User: The target is an antibiotic biosynthesis monooxygenase from a Crocinitomicaceae bacterium, possibly a single domain of it, and the binder is a nanobody.

Target sequence: MSLTRIVKLSISSSEHLSFEQFFGENRKVILSFEGCKHVELLKSSGDVYFTYSIWDNETSLNAYRNSTPFERIWSKTKTFFSGKPEAWSLDKINYE

Starting nanobody: QVQLVESGGGLVQPGGSLRLSCVDSRSLVGIYDNNWYRQAPGKERELVAALMKGGIINYADSVKGRFTISRDNAKNTVYLQMRDLKPEDTAVYYCNLEDPGNLSNSPWGQGTQVTVSS

Here is the predicted structure of the unmutated complex.
């Protein structure tokens, strides 16, 4: 029923803490959007991070992506990059 | 396929100016986010400037006040005006048109070399 959004980010090695702090300052803004159910940041042992979020549907995610808060957050997030970002919209496969 | 062609690079003296252009054959400049990145030899690629489709602009701290990003939708072109160039600005500069909803279809140009040296 819900949409899982995963974004892969490659963050410059000197910017890890600054990026983590910036994400922490803004995660509640993202979570406040109608239809956003979860937002978190995952760090690998290297320079790769993933943002993991859960949305009611594609429409809810698109409302965020087309918003001024998104443009502010994403435009700053890019300043931390050391590589090309990737993203996926995923359906959860449930096992019982 | 999106075709992005950068131009305007070259060799300049410190303190000089260059204007880079990026032409998009699919007329997406006014629709997508417009980015300039650079990569110097042995260094990580870094964002130089972003002009978001909604108009928000962000610059790397190292270029604020010296570089200006702009676009001309009628010409399908993104510009990077570089002033007061320094040796540390030496890099290959790449343009990128980005759709945050489909990052896998966010192509890069081939790059244009900027060299700042006496």
């Amino acid at each position: 029923m819900s949409l899982t959004r995963i974004v892969k980010l490659s963050i410059s090695s000197s910017e890890h803490l600054s990026f983590e702090q910036f994400f922490g300052e803004n995660r509640k803004v993202i979570l406040s959007f109608e239809g956003c159910k979860h937002v978190e940041l995952l760090k690998s042992s290297g320079d790769v991070y993933f943002t993991y979020s859960i949305w009611d549907n594609e429409t809810s995610l698109n409302a965020y992506r087309n918003s001024t808060p998104f443009e502010r957050i994403w435009s700053k997030t890019k300043t931390f990059f050391s590589g090309k970002p990737e993203a996926w919209s995923l359906d959860k496969i449930n096992y019982e | 396929q999106v075709q992005l062609v950068e131009s305007g690079g070259g060799l300049v003296q410190p303190g000089g100016s260059l204007r880079l252009s990026c032409v998009d054959s699919r007329s997406l400049v006014g629709i997508y986010d417009n980015n300039w990145y650079r990569q110097a030899p042995g260094k990580e690629r870094e964002l130089v400037a972003a002009l978001m489709k909604g108009g928000i602009i962000n610059y790397a701290d190292s270029v604020k006040g010296r570089f200006t990003i702009s676009r001309d939708n009628a010409k399908n072109t993104v510009y990077l005006q570089m002033r007061d160039l320094k040796p540390e600005d030496t890099a290959v500069y790449y343009c990128n048109l980005e759709d945050p909803g489909n990052l896998s279809n966010s192509p890069w140009g081939q790059g244009t070399q900027v060299t700042v040296s006496s």

Where is the site?

Reply: It covers the target's helical stretch from R65 to T79, the following loop, and strand residues including R5 and A87. Numbering is sequential along each chain, without an antibody scheme. All structures and outcomes here are computed predictions, untested by experiment. Each variant is compared with the template, the best design up to that point.

User: What does D33->S/P100->L do to the nanobody?

Reply: It underperforms in silico. In CDR1, serine loses the salt bridge to target K78. In CDR3, leucine lies against target F70 and W74 but lacks proline's backbone hydrogen bond to R5. Either loss could be responsible.

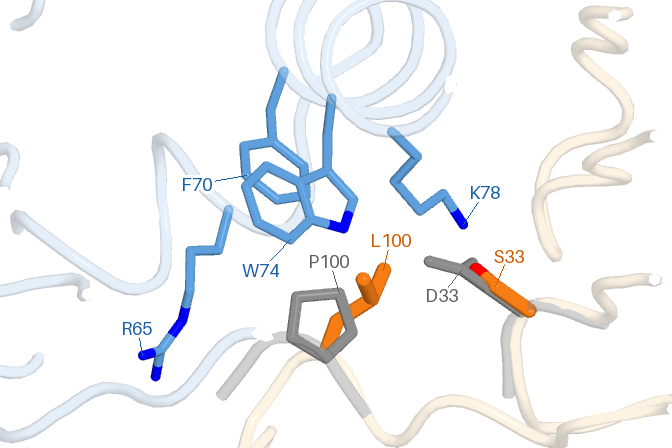
D33->S/P100->L near target R65, F70, W74 and K78, with old side chains gray, new ones orange and target residues blue. In every panel, a dashed line is a polar contact in that particular model; the text goes by what most predictions agree on, which may be fewer bonds.

User: What about K53->L in CDR2?

Reply: This substitution is expected to reduce affinity. Lysine hydrogen-bonds to target N66, whereas leucine has no polar tip and only grazes E71.

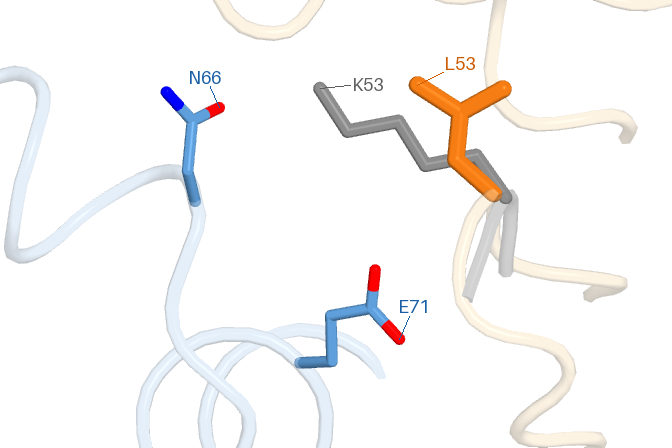
K53->L with target N66 and E71.

User: And G55->V, in the same loop?

Reply: The variant underperforms the template in silico. Glycine brushes target E71, valine makes no lasting contact, and the binder's neighboring G54 loses its backbone hydrogen bond to E71. A branched side chain may distort this turn.

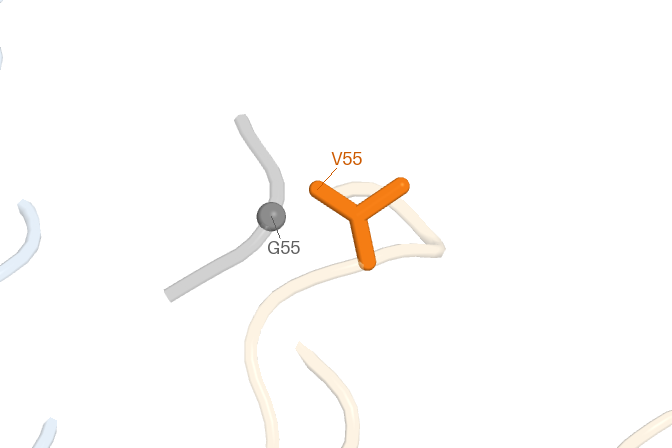
G55->V, with no target residue close enough to draw.

User: How does M52->N fare?

Reply: It is expected to reduce affinity sharply. This CDR2 methionine rests against target E71, W74, S75 and K78, and with asparagine the nanobody cannot be placed reliably. A short polar group probably suits that surface poorly.

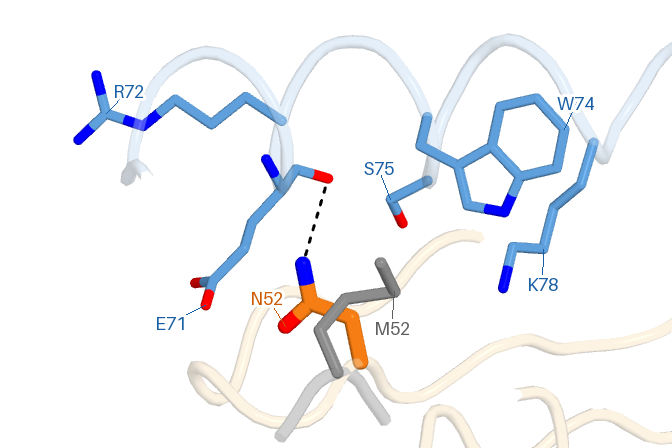
M52->N with target E71, W74, S75 and K78.

User: What happens with E98->D/S104->N in CDR3?

Reply: The pair outperforms in silico and becomes the template. Aspartate gives up packing against target W74 but keeps the hydrogen bond to it and the salt bridge to K78. Where serine only skims target K84, asparagine meets E86 and hydrogen-bonds to the A87 backbone. That new hold may help, but neither substitution is tested alone.

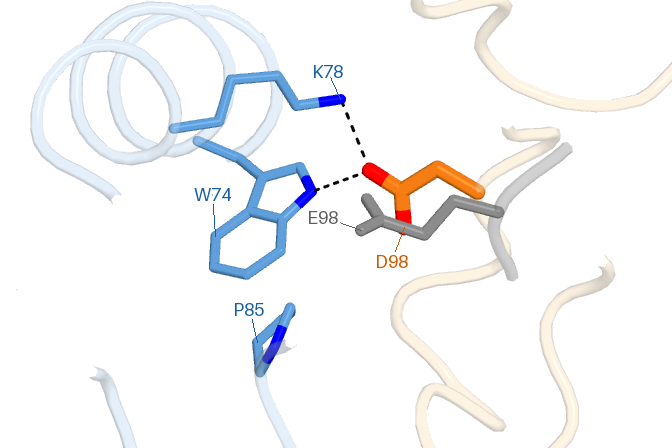
E98->D with target W74, K78 and P85.

User: And L103->W, also in CDR3?

Reply: It underperforms by a wide margin in silico. Leucine sits against target W74, P85 and E86. Tryptophan trades E86 for V7 and A87, while the hydrogen bonds from binder D98 to target W74 and binder P100 to target R5 disappear. The large ring may displace the loop.

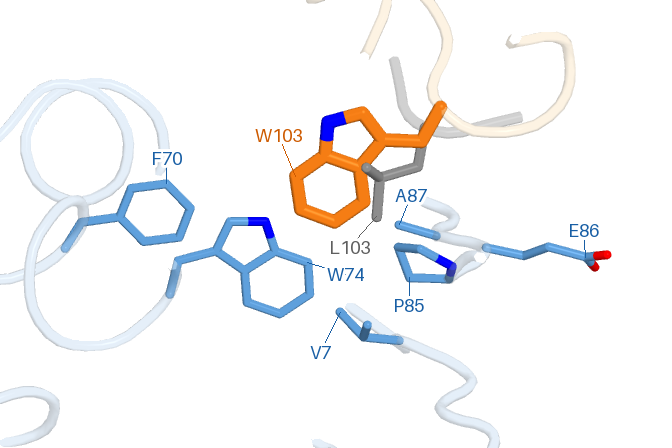
L103->W with target V7, W74, P85, E86 and A87.

User: What comes of K53->R/P100->A?

Reply: Together they are expected to reduce affinity. Arginine, like lysine in this template, hardly engages the target. Alanine keeps target F70, but loses packing with R65 and W74 and moves its backbone bond from R5 to R65. Binder N104 also releases target E86 and A87, suggesting that CDR3 shifts.

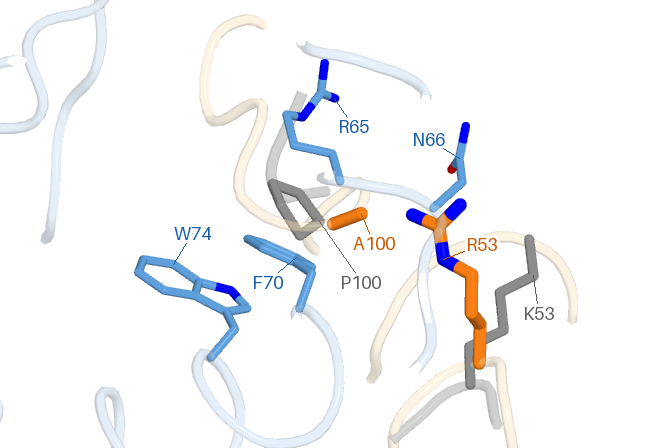
K53->R/P100->A with target R65, N66, F70 and W74.

User: How about P100->V/L103->V?

Reply: This variant underperforms in silico. The valines only brush target R65 and A87, respectively, giving up the bond to R5 and the packing around F70, W74 and P85. Hydrophobicity without the matching shape seems insufficient.

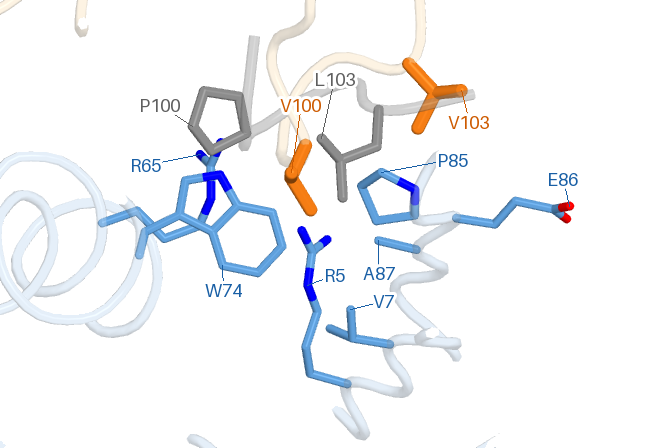
P100->V/L103->V with target R5, R65, W74, P85 and A87.

User: What does D33->G/D98->S do?

Reply: A large reduction in affinity is expected. Both aspartates form salt bridges with target K78. Glycine makes no stable contact, and serine offers K78 only a neutral hydrogen bond while losing the one to W74. Leaving the lysine without its charged partners is the likely cost.

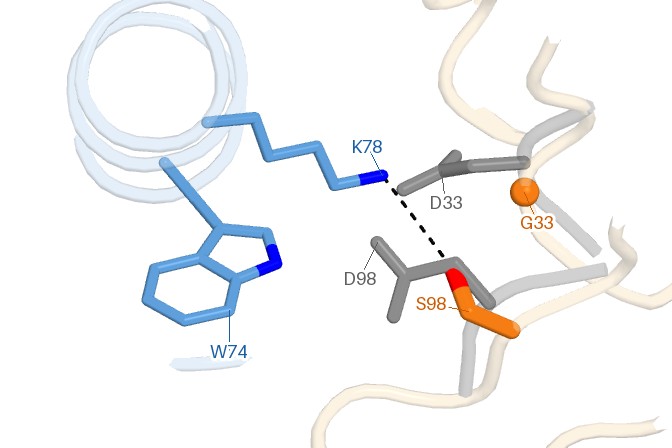
D33->G/D98->S with target W74 and K78.

User: And P100->E by itself?

Reply: It underperforms in silico. Glutamate keeps the backbone bond to target R5 and the packing with R65, F70 and W74, and adds salt bridges to both arginines. The contacts do not explain the result; proline's rigidity may be what matters.

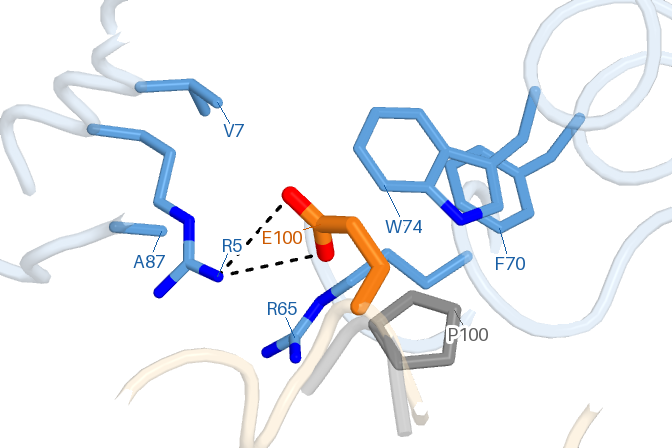
P100->E with target R5, R65, F70 and W74.

User: What about N35->E in CDR1?

Reply: Affinity is expected to be reduced. Asparagine's hydrogen bond to target K78 becomes a salt bridge with added packing. With binder D33 and D98 already there, another carboxylate may bring repulsion or be costly to strip of water.

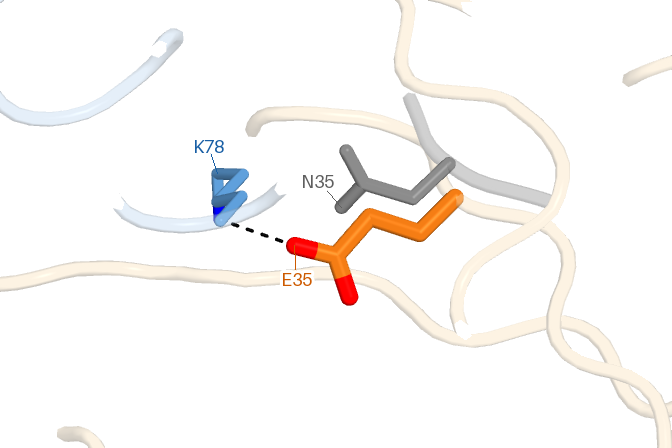
N35->E with target K78.

User: How does G54->Y in CDR2 compare?

Reply: It performs about the same in silico, and the template stays. Tyrosine preserves the backbone hydrogen bond to target E71 and also leans against that residue, so there seems to be room for a ring but little reward.

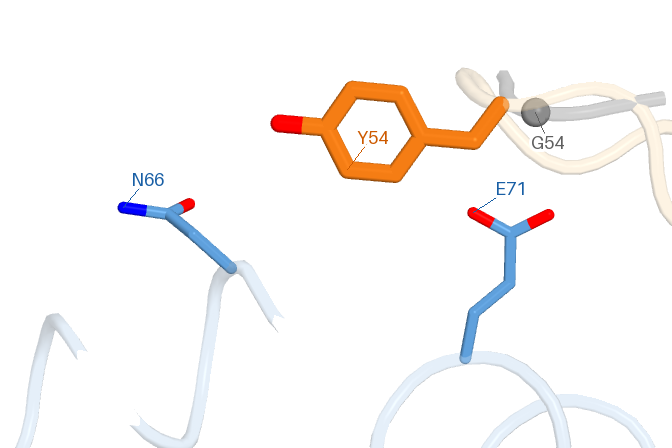
G54->Y with target N66 and E71.

User: And L103->H?

Reply: Histidine is expected to reduce affinity greatly. It keeps leucine's contacts with target W74, P85 and E86 and adds A87, so lost contacts there are not the explanation. As with tryptophan, a flat ring bearing a polar nitrogen may fit this patch poorly.

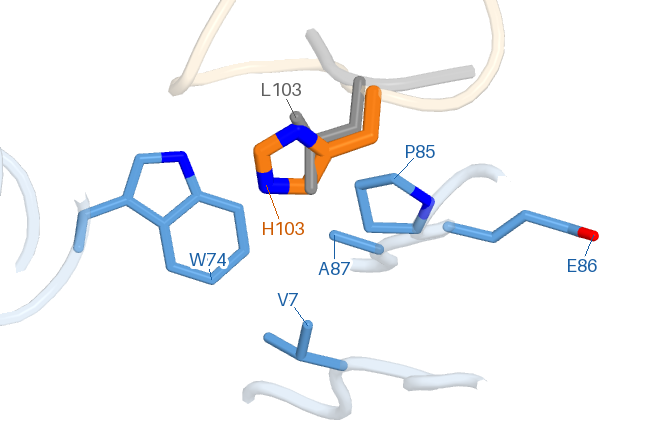
L103->H with target W74, P85, E86 and A87.

User: What happens with M52->L?

Reply: This substitution is expected to enhance affinity and is carried forward. Leucine retains target E71 and S75 but loses W74 and K78. Meanwhile the framework gains contacts: binder Y37 with target G83, binder E44 with target S12, and a backbone bond from binder L47 to target F81. A more compact hydrophobic residue may let the nanobody settle closer.

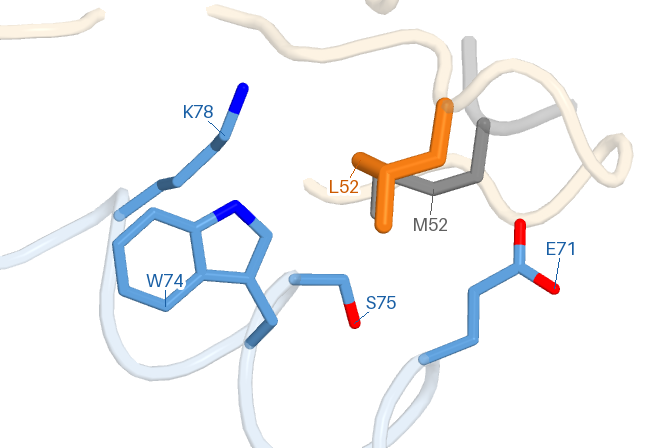
M52->L with target E71, W74, S75 and K78.

User: And L52->Y/P100->R?

Reply: The variant underperforms severely in silico. Leucine and proline both lie against the target helix, but their replacements yield no trustworthy pose. Tyrosine could be too bulky, or arginine could be repelled by target R5 and R65; the two cannot be separated.

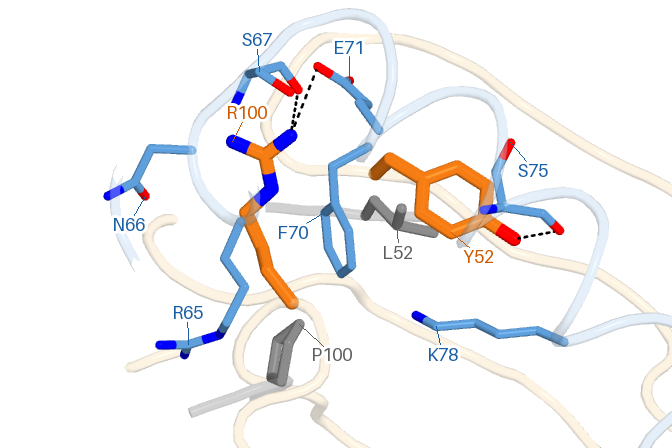
L52->Y/P100->R with target R65, F70, E71, S75 and K78.

User: What does N58->G do in CDR2?

Reply: It strongly outperforms in silico and becomes the template. Asparagine presses against target S75 and T79, which glycine scarcely reaches, and binder L52 now contacts target W74. Removing the side chain may relieve crowding against the helix.

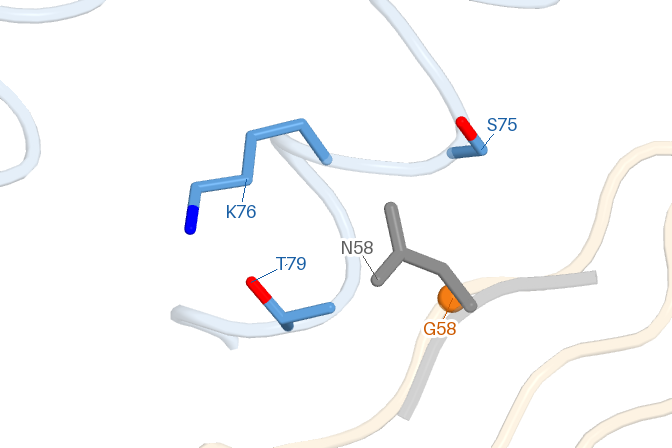
N58->G with target S75, K76 and T79.

User: How does I56->R/P100->S fare?

Reply: The pair is expected to reduce affinity. In CDR2, arginine extends isoleucine's contact with target E71 to R72 and S75. Serine loses proline's bond to target R5 and its packing with R65 and F70, while binder L103 and N104 let go of target W74 and A87. A loosened CDR3 is plausible, though arginine may contribute.

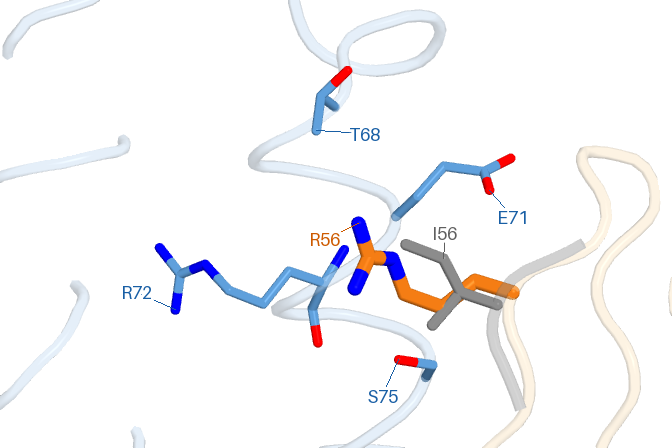
I56->R/P100->S with target E71, R72 and S75.

User: Which design is best overall?

Reply: The one carrying M52->L/N58->G/E98->D/S104->N. It far outperforms the start in silico, and its interface is predicted with confidence.

Final nanobody: QVQLVESGGGLVQPGGSLRLSCVDSRSLVGIYDNNWYRQAPGKERELVAALLKGGIIGYADSVKGRFTISRDNAKNTVYLQMRDLKPEDTAVYYCNLDDPGNLNNSPWGQGTQVTVSS

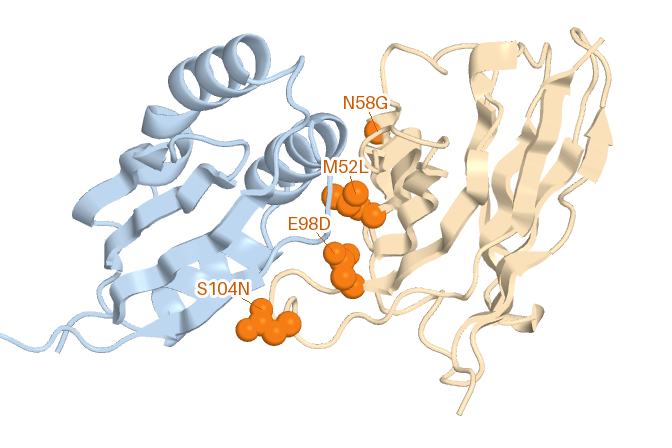
The final complex, with the target pale blue, the binder pale orange and side chains that differ from the start as orange spheres.

User: What does this target want from a binder?

Reply: The predictions favor surrounding target K78 with two acidic residues, binder D33 and D98, plus neutral N35. Removing both acids is very costly, and adding a third also hurts.

Along the target helix from E71 to T79, they favor a medium-sized aliphatic side chain at binder position 52 and glycine at 58. In the turn between, glycine beats valine at 55 and lysine beats leucine at 53, while 54 tolerates tyrosine and keeps its backbone bond to target E71.

In CDR3, they favor proline at 100 against target R5, R65 and F70, and leucine at 103 against target W74 and P85. N104 reaches the target's A87 backbone, though its benefit is seen only together with D98. Every variant replacing P100 underperforms, even with new salt bridges. Rings at 103 and asparagine at 52 are also best avoided, and extra contacts alone do not signal higher predicted affinity.